Antibody Fv design against a cyanobacterial sensor histidine kinase

The target was a two-component sensor histidine kinase from Cyanophyceae: MSRFLYETSISYKGYLIIPFLLARMGGQMIYSYALLAEEGYKNDLHKAINPSEICSNNLKEMIKIAQQHINEQEKSSDLEKNDYFEERYTYQNNLIIIHQEYQKCFYDHYPPNELRNIAAPTLFLDANDCMNWIQQKLSRHQVKWA

The starting Fv, with each chain numbered sequentially: VH: DVQLQESGPSLVKPSQTLSLTCSVTGDSVDSNAYSWIRKFPGNRLEYMGYVYLAESTYYNPSLKSRISITRDTSKNQYYLDLNSVTTEDTATYYCANYFPEYWGQGTLVTVSA VL: DIVLTQSPATLSVTPGNSVSLSCRASQSVGNFLHWYQQKSHESPRLLIKAASTLASGIPSRFSGSGSGTDFTLSINSVETEDFGMYFCQQSKRLPLTFGGGTKLEIK

All structures and binding outcomes described here were computed by a structure prediction model, and none was measured experimentally.

1. Light-chain Lys92→Arg was predicted to strengthen binding and became the parent, the design on which further substitutions were made. Lysine at this CDR-L3 position lay against target Ile54 and made a backbone-to-backbone hydrogen bond with target Cys55. Arginine kept these, adding another hydrogen bond to the Cys55 backbone and a salt bridge to target Glu61. Its long reach and multiple hydrogen-bond donors probably explained the gain.

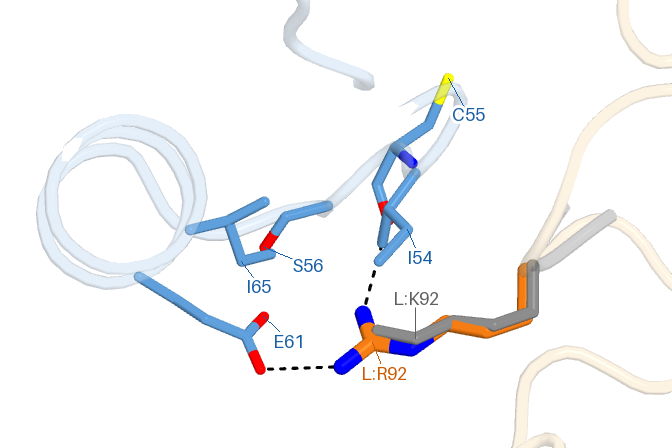
Light-chain Lys92→Arg, with the old side chain in gray, the new one in orange and target residues, including Ile54, Cys55 and Glu61, in blue. These views use one predicted model apiece and draw its polar contacts as dashes; the text counts only contacts that most of the models share.

2. Light-chain Arg92→Gln was far inferior to the parent by the score. Glutamine preserved the backbone pairing with target Cys55 but lost the additional hydrogen bond, the Ile54 contact and the Glu61 salt bridge. A shorter, neutral side chain apparently could not do the same work, and arginine stayed.

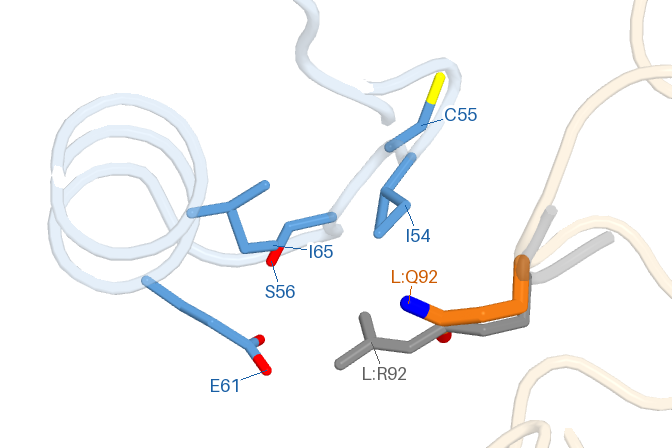
Light-chain Arg92→Gln beside target Ile54, Cys55 and Glu61.

3. Heavy-chain Leu53→Ser left predicted binding about the same and was not adopted. This CDR-H2 leucine had nestled among target Ser2, Arg3, Phe4, Phe20 and Asn113, whereas serine made no stable contact. New interactions nearby may have compensated: heavy-chain Asp30 paired backbones with target Ser2, and heavy-chain Glu55 reached target Glu114 and the Leu115 backbone.

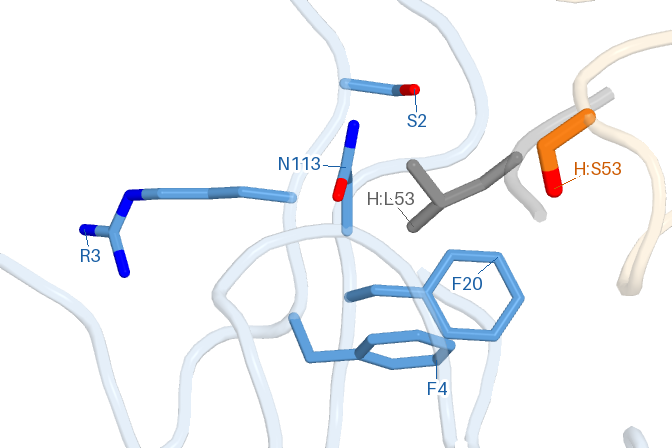
Heavy-chain Leu53→Ser near target Ser2, Phe4, Phe20 and Asn113.

4. Together, heavy-chain Asn32→Asp, Tyr52→Ser, Phe99→Gly and Pro100→Leu were predicted to weaken binding greatly, and were dropped. Heavy-chain Tyr52 had contacted target Ser2, Phe20 and Leu22 and hydrogen-bonded to the Leu21 backbone, while serine only grazed Leu22. In the same chain, Gly99 gave up most of the packing against target Met25 and Ile30, Asp32 sat more loosely on target Ala23, and position 100 had no stable contact either way. Stripping aromatic rings from a hydrophobic surface was a likely cause, though no substitution was isolated.

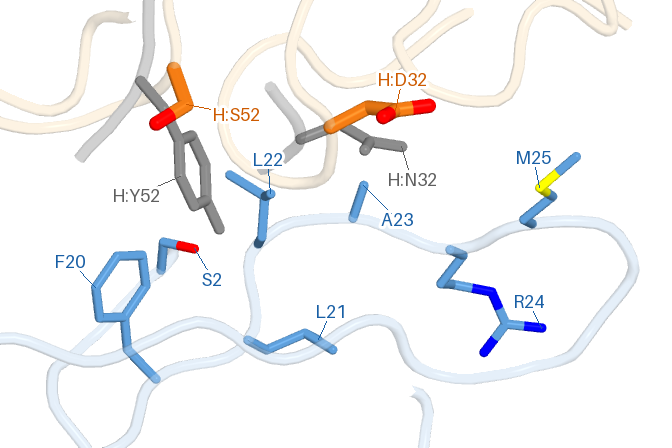
Heavy-chain Tyr52→Ser and Asn32→Asp along target Phe20 to Met25.

5. Heavy-chain Leu53→Ala with light-chain Phe32→Trp, Ser91→Asp and Arg92→His proved far inferior by the score, so the parent stood. The variant could not be placed reliably on the target, leaving its contacts unknown. Losing the salt bridge from light-chain Arg92 to target Glu61 may have contributed, as in trial 2. However, the changes also affected light-chain Phe32, which had rested on target Ser56 and Asn57, and the well-packed heavy-chain Leu53.

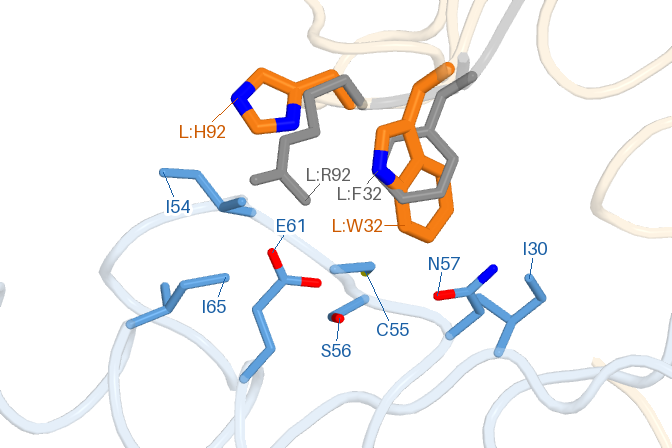
Light-chain Arg92→His and Phe32→Trp with target Cys55, Ser56, Asn57 and Glu61.

6. With heavy-chain Ser31→Gly, Leu53→Arg, Asn97→Leu and Tyr98→His, predicted binding weakened sharply, and none was kept. The antibody shifted on the target. Heavy-chain Arg53 reached target Ser2 and Asn113 but lacked leucine's contacts with Arg3, Phe4 and Phe20. Heavy-chain His98 exchanged target Leu22 and Ile30 for packing and a backbone hydrogen bond at Arg24, while heavy-chain positions 31 and 97 remained marginal. The new polar contacts seemed a poor trade for hydrophobic ones.

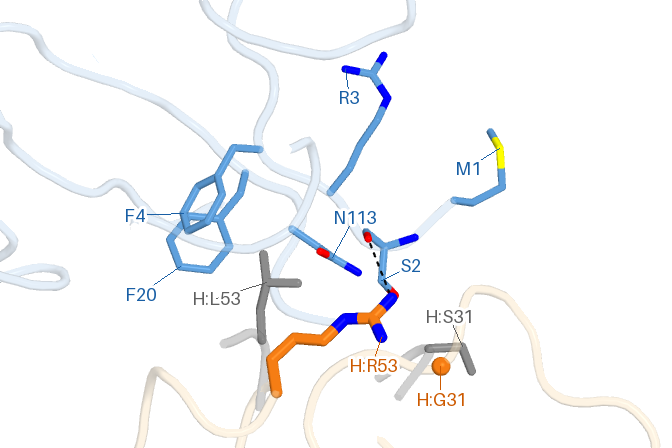
Heavy-chain Leu53→Arg and Ser31→Gly near target Met1, Ser2, Phe20 and Asn113.

7. Heavy-chain Phe99→Met was about level with the parent by the score and did not replace it. Phenylalanine at this CDR-H3 position touched target Met25 and Ile30, and methionine touched only Met25. An aromatic ring therefore seemed unnecessary here.

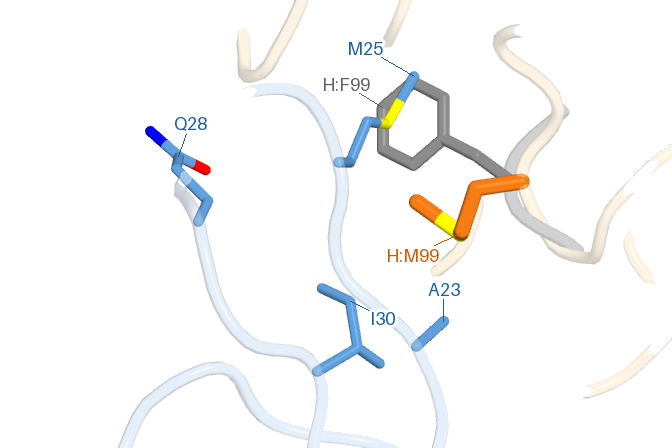
Heavy-chain Phe99→Met beside target Met25 and Ile30.

8. Heavy-chain Tyr50→Arg and Phe99→Pro, combined with light-chain Leu54→Arg and Arg93→Leu, were superior by the score and formed the new parent. Heavy-chain Arg50 still lay against target Leu22, and Pro99 retained target Met25 but not Ile30. Light-chain Leu93 contacted target Glu53 as well as Ile54, while light-chain position 54 made no stable contact before or after. Elsewhere, packing on target Ile49 and Cys55 was gained, but heavy-chain Tyr52 lost its contact with target Ser2 and its hydrogen bond to Leu21. These mixed changes did not identify the source of the gain.

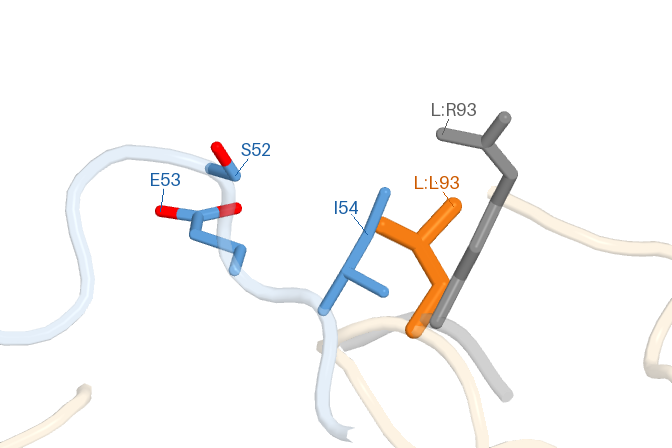
Light-chain Arg93→Leu beside target Ser52, Glu53 and Ile54.

9. Heavy-chain Pro99→Val was predicted to weaken binding severely, and proline was retained. Proline had rested against target Met25, but the valine variant gave no dependable binding geometry to inspect. Since phenylalanine, methionine and proline had all been accommodated, hydrophobicity alone seemed insufficient. Valine branches at its β-carbon, close to the backbone, which may have disfavored the required CDR-H3 shape.

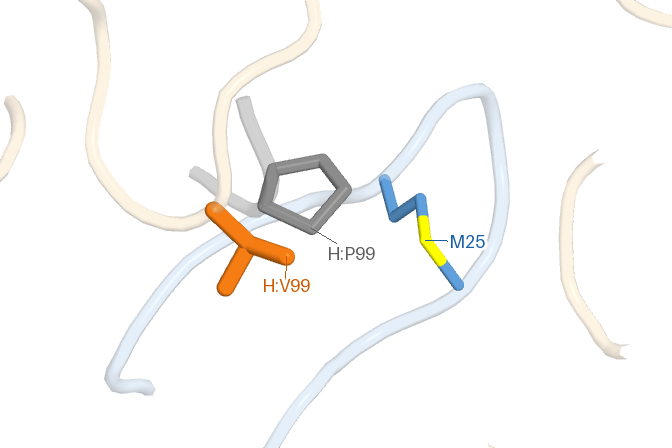
Heavy-chain Pro99→Val near target Met25, with the variant overlaid on the parent's pose.

10. Heavy-chain Arg50→Tyr, Leu53→Ser and Ala54→Met, with light-chain Leu93→Arg, were predicted to strengthen binding, and all passed into the new parent. Heavy-chain Ala54 had touched target Phe4 and Glu114. Methionine instead took over the site vacated by Leu53, formed by target Ser2, Arg3, Phe4, Phe20 and Asn113. Heavy-chain Ser53 hydrogen-bonded to target Ser2, and heavy-chain Tyr52 recovered its bond to the target Leu21 backbone. The other substitutions restored starting residues against target Leu22 and Ile54. A small polar residue beside a flexible hydrophobic one plausibly suited CDR-H2, but that pair was not tested separately.

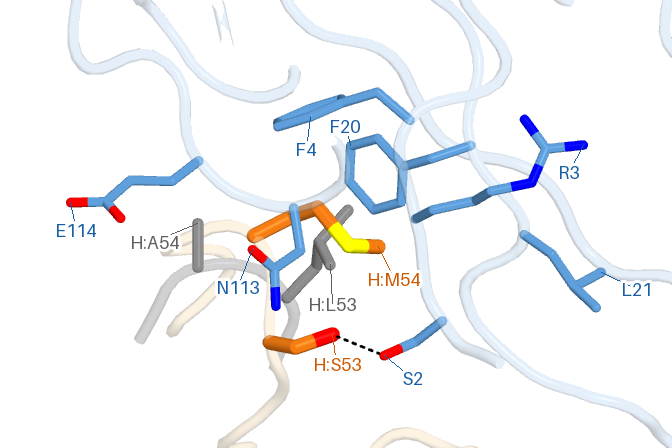
Heavy-chain Ala54→Met and Leu53→Ser among target Ser2, Phe4, Phe20 and Asn113.

11. Heavy-chain Met54→Leu, Tyr58→Ser and Pro100→Tyr plus light-chain Leu94→Phe hardly moved the score, so the parent remained. Leucine reached the same target residues as methionine, suggesting that either could fill the site. Heavy-chain positions 58 and 100 had little contact before or after. Light-chain Phe94 kept the backbone pairing with target Glu53 and added packing on Cys55, perhaps offsetting contacts lost elsewhere with target Met25 and Ile30.

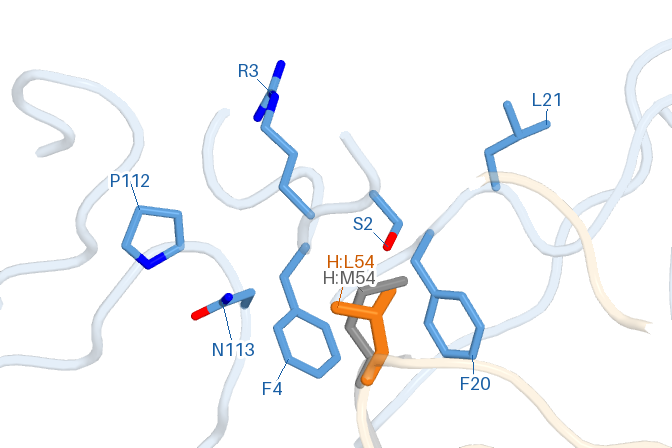
Heavy-chain Met54→Leu among target Ser2, Arg3, Phe4, Phe20 and Asn113.

12. Heavy-chain Ser53→Tyr was inferior by the score and was discarded. Tyrosine leaned on target Ser2 and Asn113 but lost serine's hydrogen bond to Ser2. With heavy-chain Met54 already occupying the hydrophobic site, extra bulk next to it apparently offered less than that bond.

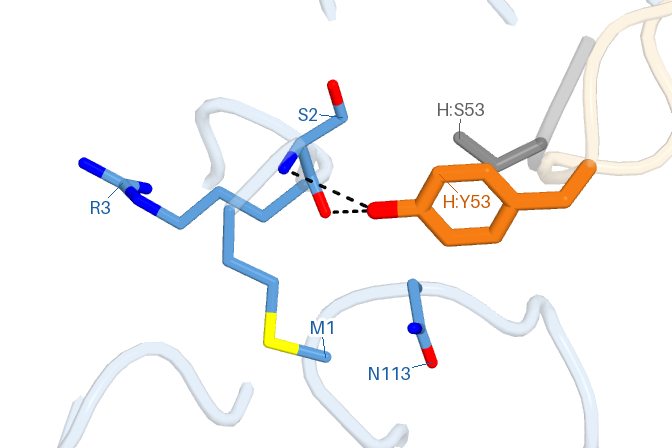
Heavy-chain Ser53→Tyr near target Met1, Ser2, Arg3 and Asn113.

13. With heavy-chain Tyr98→Val, binding was predicted to weaken greatly, and tyrosine stayed. Its ring had spanned target Leu22, Ala23 and Ile30, whereas valine reached only Ala23. Heavy-chain Asn32 also lost its packing against target Ala23. Valine was probably too short to cover this nonpolar patch on the target's strands.

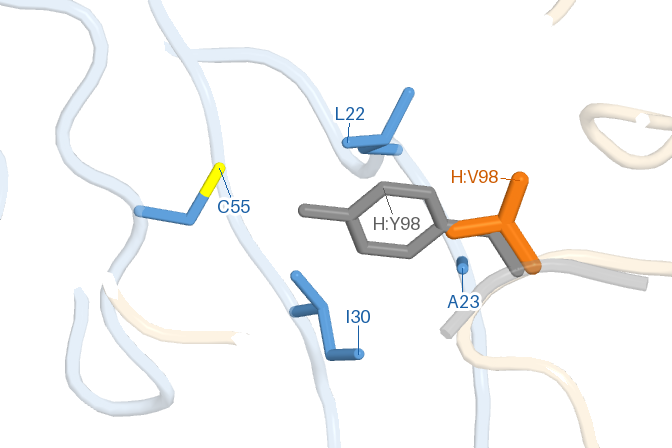
Heavy-chain Tyr98→Val beside target Leu22, Ala23 and Ile30.

14. A variant carrying heavy-chain Asn32→Asp, Met54→Ser and Pro99→Thr and light-chain Leu94→Gln was far inferior by the score and was set aside. In the heavy chain, Ser54 lost all of methionine's contacts, Thr99 kept target Met25 but not the Ile30 that proline reached in this parent, and Asp32 lacked the hydrogen bond to the target Arg24 backbone. Light-chain Gln94 retained only its backbone pairing with target Glu53. The combined loss of nonpolar packing was a likely cause, and threonine also shared the β-branching of valine in trial 9.

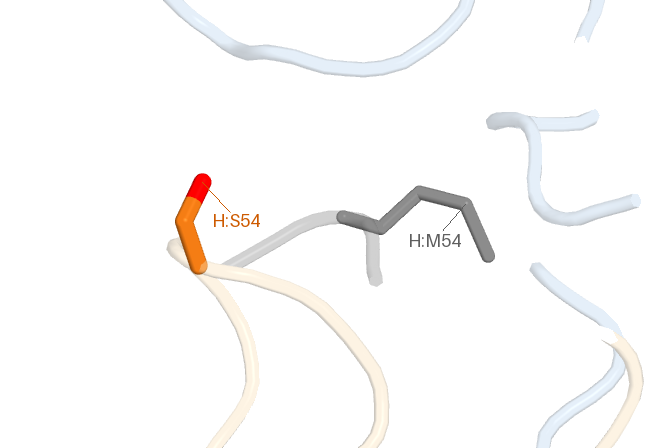
Heavy-chain Met54→Ser, with the parent overlaid on the variant's pose and no target residue near enough to draw.

15. Heavy-chain Asn32→Asp, Met54→Ser and Ser56→Tyr, along with light-chain Phe32→Met, were predicted to weaken binding, leaving the parent in place. Heavy-chain Asp32 now kept the bond to the target Arg24 backbone and added a salt bridge to that residue. Heavy-chain Tyr56 traded target Phe20 for Phe4, Ile49, Glu114 and a hydrogen bond to the Leu115 backbone. Light-chain Met32 touched target Cys55 and Ser56 rather than Ser56 and Asn57. Heavy-chain Ser54 again made no stable contact, and the new interactions may have only partly repaid that loss.

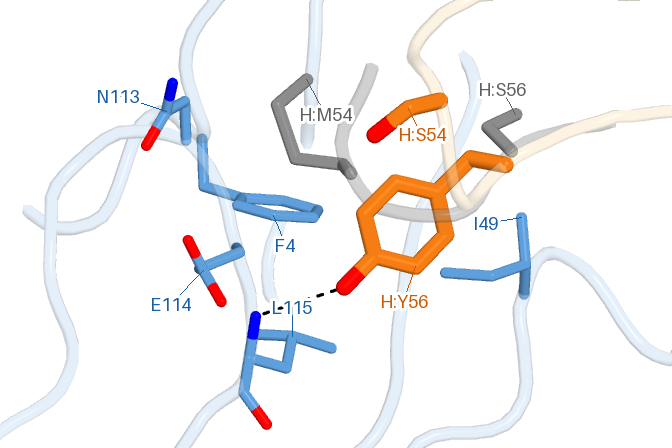
Heavy-chain Met54→Ser and Ser56→Tyr near target Phe4, Ile49, Glu114 and Leu115, with the parent overlaid on the variant's pose.

16. Heavy-chain Ser31→Arg, Ala33→Glu and Tyr52→Asn, together with light-chain Arg92→Tyr, were far inferior by the score and were not carried forward. No trustworthy placement emerged for the variant, so only the parent's contacts offered clues. Heavy-chain Ser31 had made no stable contact, but heavy-chain Ala33 had sat against target Leu22 and paired backbones with it, a close, nonpolar setting that probably suited glutamate poorly. Heavy-chain Tyr52 had covered target Ser2, Phe20, Leu21 and Leu22, and light-chain Arg92 had supplied the salt bridge to target Glu61, which neutral tyrosine could not form. Any of these losses might have contributed, and their effects could not be separated.

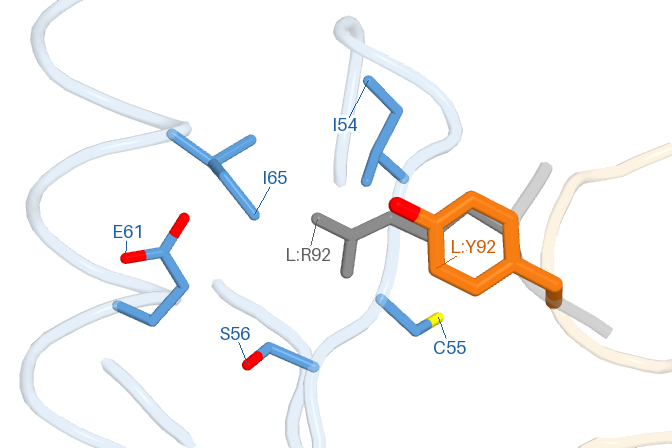
Light-chain Arg92→Tyr beside target Ile54, Cys55 and Glu61.

The best design was the one from trial 10, which was far superior to the start by the score and had a confidently predicted interface. It carried heavy-chain Leu53→Ser, Ala54→Met and Phe99→Pro, and light-chain Leu54→Arg and Lys92→Arg.

Its sequence was: VH: DVQLQESGPSLVKPSQTLSLTCSVTGDSVDSNAYSWIRKFPGNRLEYMGYVYSMESTYYNPSLKSRISITRDTSKNQYYLDLNSVTTEDTATYYCANYPPEYWGQGTLVTVSA VL: DIVLTQSPATLSVTPGNSVSLSCRASQSVGNFLHWYQQKSHESPRLLIKAASTRASGIPSRFSGSGSGTDFTLSINSVETEDFGMYFCQQSRRLPLTFGGGTKLEIK

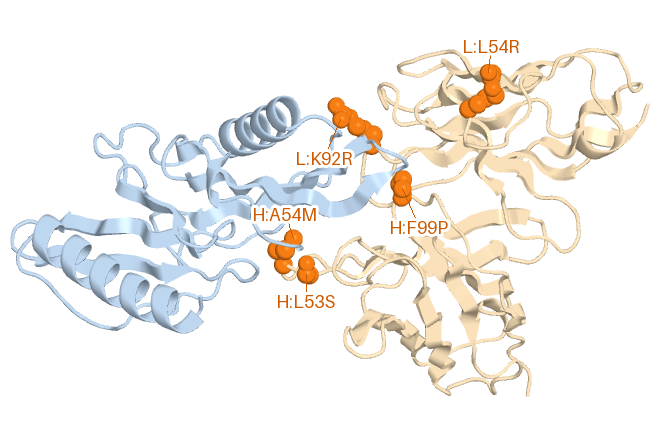
The whole final complex, with the target in pale blue, the Fv in pale orange and side chains that differ from the start as orange spheres.

The predictions favored a heavy chain that covered the target's strand from Phe20 to Met25, along with nearby Ile30. Tyrosines at heavy-chain positions 52 and 98 supplied broad packing, while heavy-chain Asn32, Ala33, Tyr52 and Glu101 hydrogen-bonded to the target backbone. Heavy-chain position 99 accepted proline, phenylalanine or methionine against target Met25. For the site around target Phe4 and Phe20, the preferred arrangement was methionine or leucine at heavy-chain position 54, with a small hydrogen-bonding serine at 53.

In the light chain, the predictions favored arginine at position 92, reaching target Glu61 and Cys55, with the backbones of light-chain positions 92 and 94 paired to the target's Glu53 to Cys55 loop. The clearest substitutions to avoid, each tested alone, were glutamine at light-chain position 92, valine at heavy-chain position 98 or 99, and tyrosine at heavy-chain position 53 beside Met54. Serine at heavy-chain position 52 or 54 also appeared unfavorable, although that evidence came only from combined substitutions.